Binding the strand and acidic loop of a bacterial GAF domain protein

A phenylalanine on a beta strand stood out at the site addressed here, on a bacterial GAF domain-containing protein. The site also took in an acidic loop and a patch of nonpolar side chains. The binder was a helical minibinder of 92 residues. All structures and binding effects described here were computed, and none was measured in a laboratory.

Target sequence: MNQAKRLSALLNGEDDPIATLANAAAFLYQELDDLNWCGFYLFRAEKDALVVGPFQGKPACTRIAVGRGVCGTAFARNESVRVGNVHEFAGHIACDGASNSELVVPLRDEDGVPFAVLDLDSPTLNRFSAEDQRRVEESAAIIEKRIRSI

Starting binder sequence: GSAAGLIFALAGFSPRDQREMRSAYDELRSIIRSQGDPERALALYRRLARIASSQPAVQRYIRARLRINFDRLLEAGGDAARFRDLLRALDE

The two are predicted to dock like this:
């Protein structure tokens, strides 16, 4: 069974959005090699900011301003952002000094508006290829569809 | 269901208010997209705004989301004229 089908089966039937995101982060963290962080930042309307949600890895920045860092940029642009070397990214927020590359994918509601980002970090430069991005985007689509259904 | 429910839950509304806000938002979105009953739409918006009255940032979020729904209606070739009173309320 391919990764997308296994993820979909894992999330099926869970009606709590935090539990859903927690298992999704754990699944991806275990499924993809060479990650030092995998998790979500959730938009908090009352704070007008992204706040760390469920994740795997070392403790992270708890709040990220929209438009700041790789996560804030992906959220603001409503686009995936794939960074081969985070130390060259203007405005990078170094939550974990071990991270050298990063892939951030927005999760969108039924109107295409982002409500969260999925963030993957690796200690390896250029860890995420265009194919890796497409597979993670497929996973993000499964996760966002499940959240919309809750 | 909608991702707006997650936003409401994270903002700390009671479970009852979360369900009411999600239900009202989902129905309101449906009415806008189907060019349904404008009086019902305005009533649903007033209910959302009342529940969110203690959280101005959530009120702004709701208004922004509803304006996007009108953009989607217009992009699909629809007409927002029947919702004139709701559109005015979004500007208040």

In the starting model, the binder's I7 and Y61 rested against that phenylalanine, the target's F43. Binder A3 lay against target D109 and F115, and binder L6 against target P17 and F115. The binder's R29, R33 and R65 formed salt bridges to D111 in the target's acidic loop. Each candidate carried one binder edit and was compared with the best design so far.

A57->L, in the binder's fourth helix, was predicted to improve binding. Alanine had touched only the target's E46, whereas leucine reached K47 and D48 as well, and the neighboring binder residue V58 gained contact with target A45. Charged residues have nonpolar carbons below their tips, and the longer leucine probably covered more of that surface. The edit was carried forward.

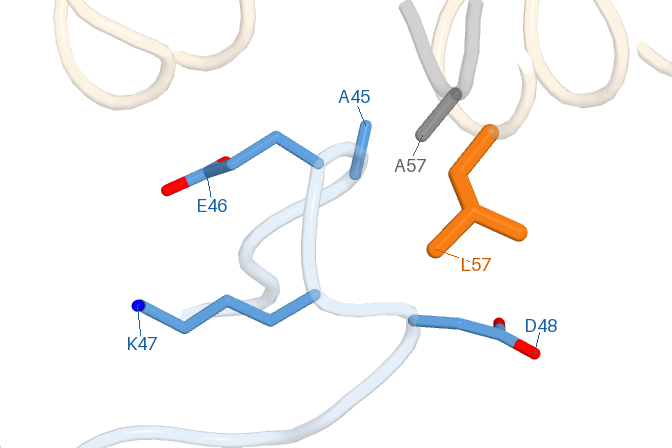
A57->L beside target A45, E46, K47 and D48, with the old side chain gray, the new one orange and target residues blue. Throughout, dashed lines are the polar contacts of just the one model drawn; the text follows the consensus of the predictions, so the two can differ.

Q55->E, in a binder loop, was computed to be favorable. Both side chains only grazed the target's E46, so local contacts did not explain the gain. The binder did settle differently: its A4 met target R148, and its I7 and F8 met target P17, while A3 and L6 left F115 and L6 also left P17. This reseating of the first helix may have been the benefit. The design with L57 and E55 became the best design so far.

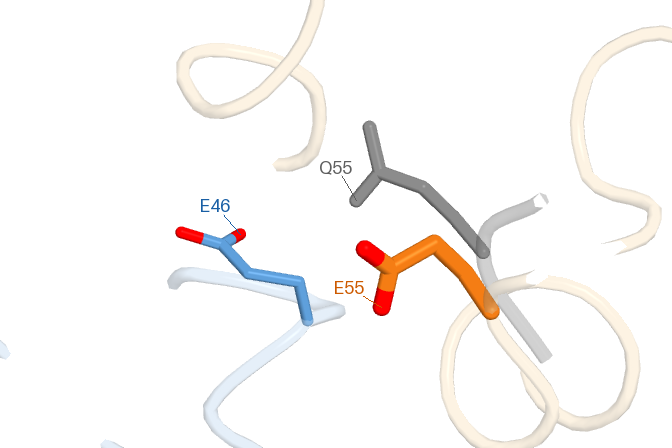
Q55->E near target E46.

G12->A was predicted to be neutral. The loop glycine had brushed the target's R44 and E46, and alanine rested its methyl group against E46. There was evidently room for it, but the small added contact brought no clear advantage, and glycine was retained.

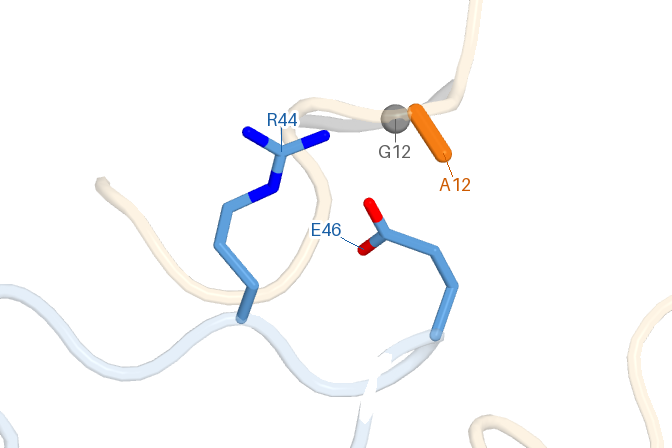
G12->A with target R44 and E46.

A9->V was predicted to be strongly deleterious. The backbone of this loop alanine had hydrogen-bonded to the backbone of target F43 and A45. Valine added side-chain contact with both but lost the bond to F43. Backbone pairing requires a close, well-aligned approach, which the bulkier side chain probably obstructed.

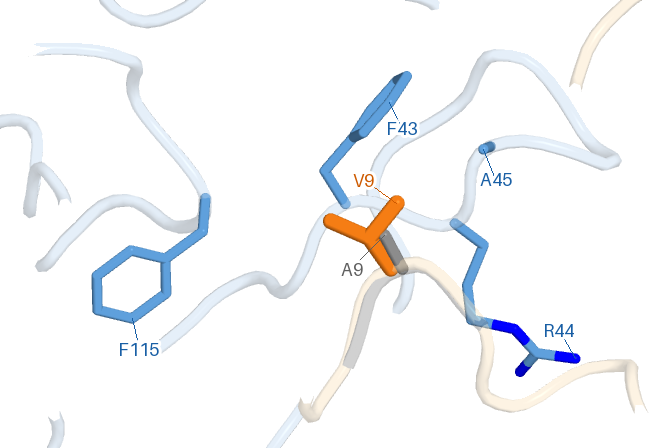
A9->V among target F43, R44, A45 and F115.

F70->L, in the fourth helix, was computed to be unfavorable. Neither residue had lasting contact with the target, so any effect was presumably indirect, perhaps through the binder's own packing. The first helix slipped back toward its starting arrangement: A4 lost target R148, and I7 and F8 lost target P17, while A3 returned to target D109 and F115, and L6 to P17.

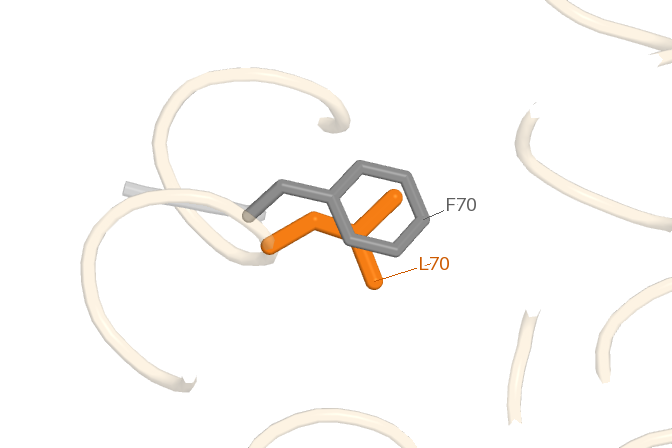
F70->L, with no target residue near enough to be drawn.

E55->N was predicted to be highly damaging. Glutamate had only skimmed the target's E46, and with asparagine the complex could not be modelled reliably. The contacts offered no explanation. Since glutamine and glutamate had both been accommodated, the shorter side chain may have suited this binder loop poorly.

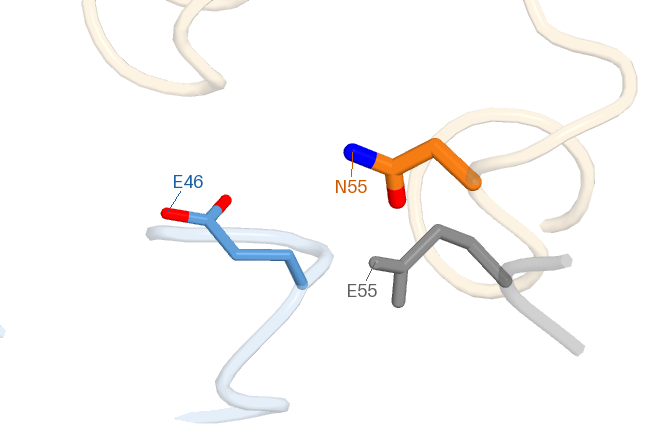
E55->N near target E46.

L57->F was predicted to impair binding severely. In the best design so far, leucine lay against the target's D48; with phenylalanine, no dependable binding arrangement emerged. The gain from alanine to leucine therefore did not extend to a larger nonpolar group, perhaps because a broad, rigid ring could not fit there.

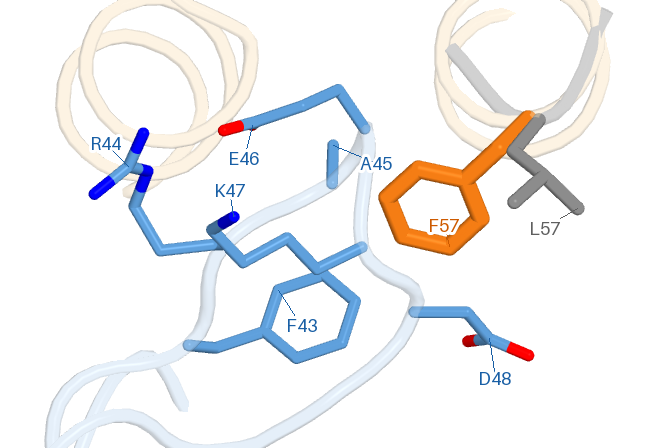
L57->F laid onto the earlier design's pose, beside the target stretch from F43 to D48.

R29->K, in the second helix, was computed to be very unfavorable. Arginine had formed a salt bridge with target D111, and lysine paired with both E110 and D111. The binder moved, however, and its first helix slipped as it had with F70->L. Positive charge alone was apparently insufficient; arginine's flat guanidinium group may have held D111 in a geometry that lysine could not reproduce.

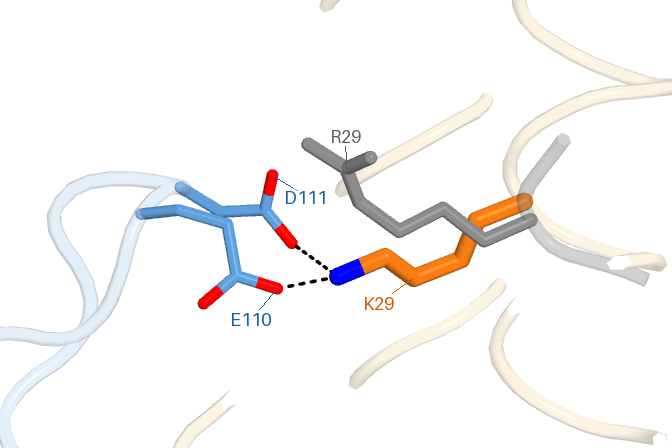
R29->K facing target E110 and D111.

For G5->A, the predicted effect was strongly deleterious. This glycine in the first helix had lightly touched the target's D109 and F115, whereas alanine kept no stable contact. The helix again slipped, giving up its contact with target R148 and the hold of I7 and F8 on P17. Alanine usually stabilizes helices, but here even a methyl group may have prevented a close approach.

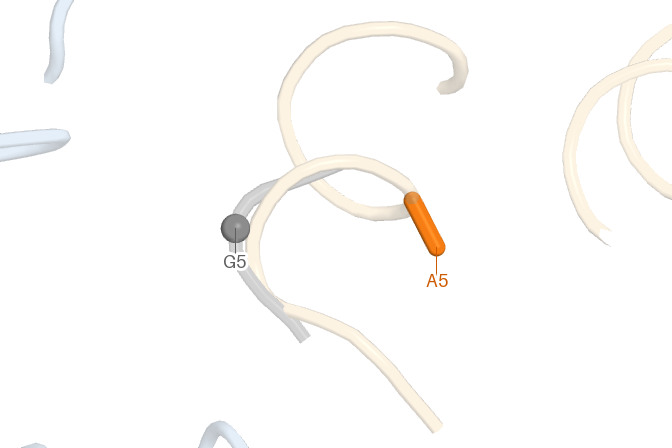
G5->A with the old binder laid onto the new pose and no target residue close enough to draw.

L57->R was predicted to impair binding. Arginine lay along the target's E46 and K47 instead of D48, and formed no salt bridge despite the nearby acids. The first helix shifted too, trading its A4, I7 and F8 contacts with target R148 and P17 for contacts through A3 and L6. The position seemed to prefer a medium-sized nonpolar side chain to a long charged one.

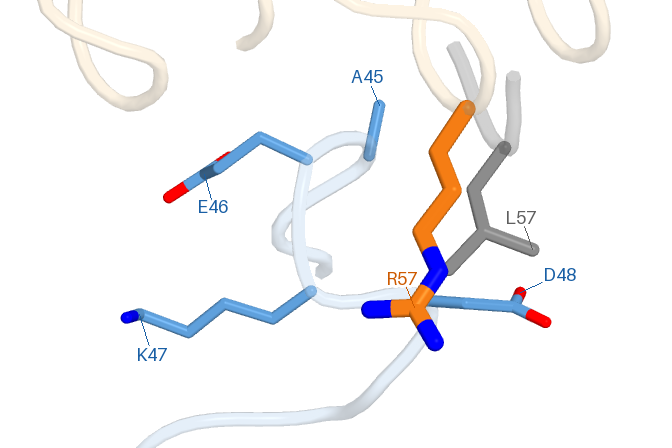
L57->R beside target A45, E46, K47 and D48.

F8->L was predicted to be very damaging. The phenylalanine had nestled among the target's P17, L21, L42 and F115, while leucine reached only P17 and F115. Binder I7 also lost P17, and binder A9 lost its backbone bond to F43. New contacts from binder S2 to target E110 and binder R22 to the backbone of target I150 did not compensate. The ring probably filled this nonpolar patch and steadied the adjacent backbone pairing.

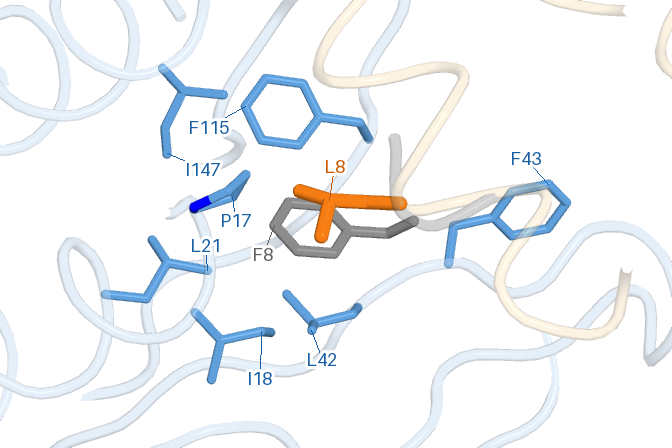
F8->L among target P17, L21, L42, F115 and their neighbors.

Y61->I, in the fourth helix, was computed to be highly unfavorable. Isoleucine touched the target's F43 and A45 just as tyrosine had, so the contact partners alone did not account for the loss. A short branched side chain may have covered F43 less well, and it also lacked tyrosine's hydroxyl.

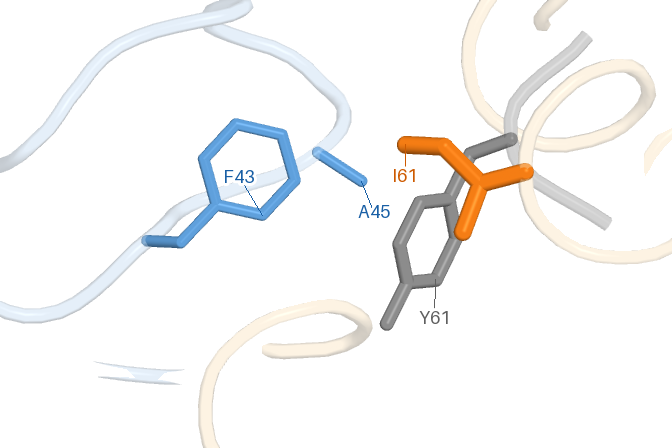
Y61->I against target F43 and A45.

With R65->Y, binding was predicted to be severely impaired. Arginine had made salt bridges to the target's D109 and D111 while lying against V113, and the tyrosine variant yielded no trustworthy model of the complex. Arginine offers both a nonpolar stem for valine and a positive tip for aspartates, and losing that charge was a likely cause.

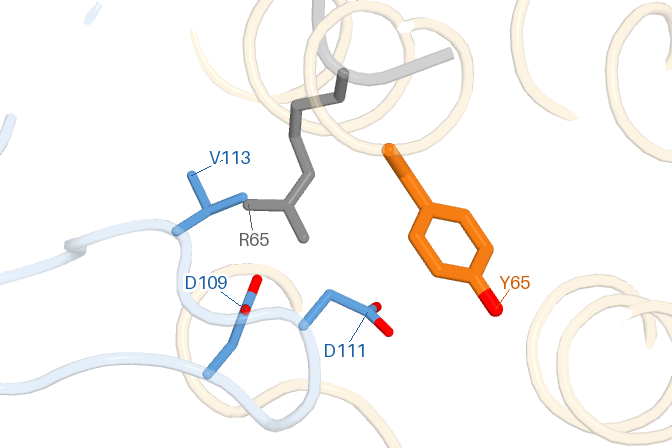
R65->Y with target D109, D111 and V113.

Y25->K, in the second helix, was predicted to be strongly deleterious. Tyrosine had made only glancing contact with target D111, and lysine gained a salt bridge to E110. Yet the first helix slipped as it had with L57->R. An exposed salt bridge often contributes little, and the tyrosine ring may have supported the binder's shape.

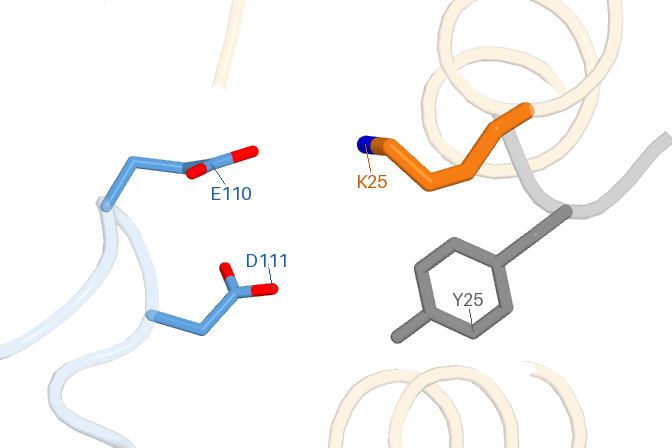
Y25->K near target E110 and D111.

A11->Q was predicted to be tolerated, with no clear change in either direction. Both residues leaned on the target's R44. The added length and amide of glutamine found no new partner, suggesting that this loop position had spare room. Alanine stayed.

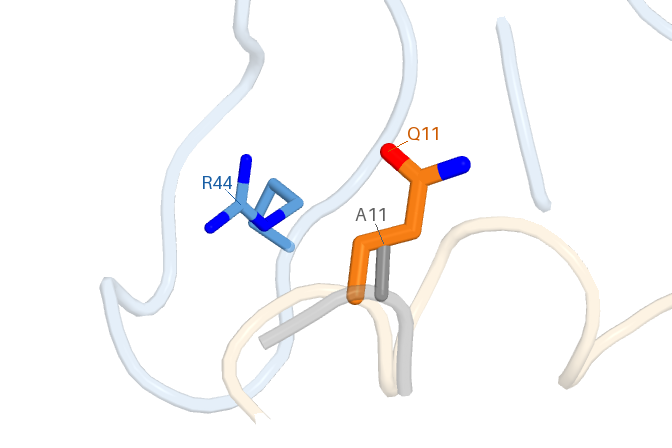
A11->Q beside target R44.

Y61->F was predicted to be highly damaging. The ring still lay against the target's F43 and A45, but the first helix slipped away from R148, and I7 and F8 left P17. Because the edit removed only a hydroxyl, that group seemed to matter, although no hydrogen bond from it to the target was identified.

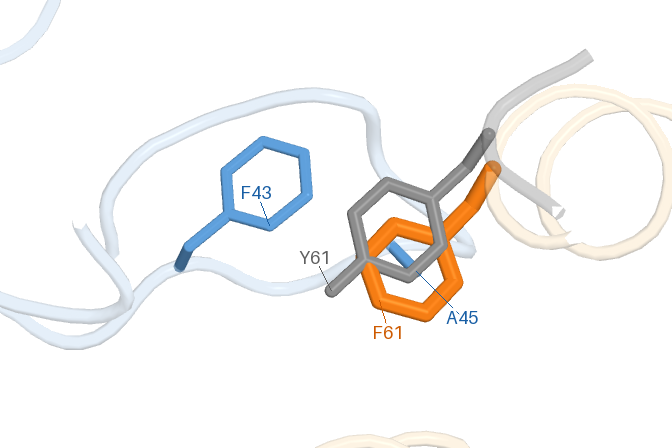
Y61->F against target F43 and A45.

Y61->L was computed to be strongly unfavorable. Leucine kept contact with target F43 but no longer reached A45. Together with the isoleucine and phenylalanine results, this suggested that nonpolar character was not enough, and that the position needed tyrosine's full reach or its polar tip.

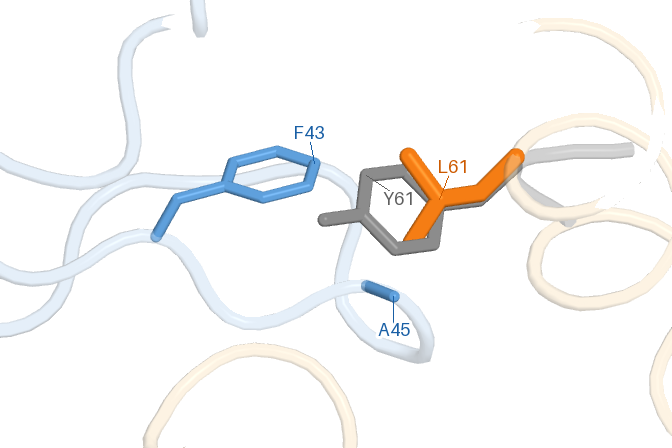
Y61->L with target F43 and A45.

A9->W was predicted to impair binding greatly. Tryptophan lay against the target's P17 and I18, and the backbone bonds to F43 and A45 disappeared. The first helix slipped once more, with F8 leaving P17. As with valine, extra bulk seemed to gain side-chain contact at the expense of backbone pairing.

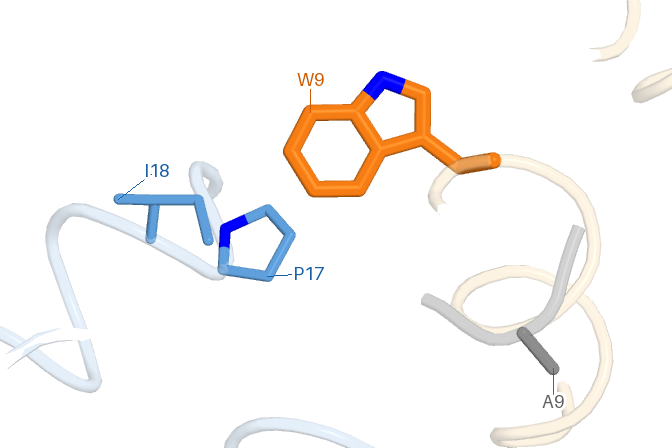
A9->W near target P17 and I18, with the old binder laid onto the new pose.

The best design overall was A57->L + Q55->E. It was predicted to bind far better than the starting design, and its interface was modelled with confidence.

Final binder sequence: GSAAGLIFALAGFSPRDQREMRSAYDELRSIIRSQGDPERALALYRRLARIASSEPLVQRYIRARLRINFDRLLEAGGDAARFRDLLRALDE

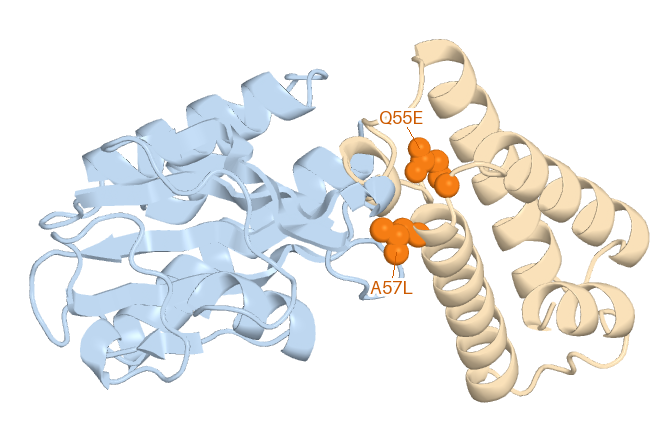
The whole final complex, with the target pale blue, the binder pale orange and side chains that differ from the start as orange spheres.

On the target's nonpolar patch of P17, L21, L42 and F115, the predictions favored a large aromatic side chain, supplied by binder F8. They favored small residues around it: glycine at binder position 5, and alanine at position 9, whose backbone paired with target F43 and A45. Against those same target residues they preferred tyrosine at binder position 61, and beside target D48 they preferred leucine at position 57.

At the target's acidic loop, the predictions favored arginine at binder positions 29 and 65, with R33 and R72 also engaging target D111 in the final model. Binder E55, Y25 and F70 were preferred despite little direct contact, while positions 11 and 12 accepted the modest changes tried. The changes to avoid were bulk near the backbone pairing, smaller replacements for the aromatic residues, a ring or positive charge at position 57, and extra salt bridges that came with displacement of the first helix from its seat on target P17 and R148.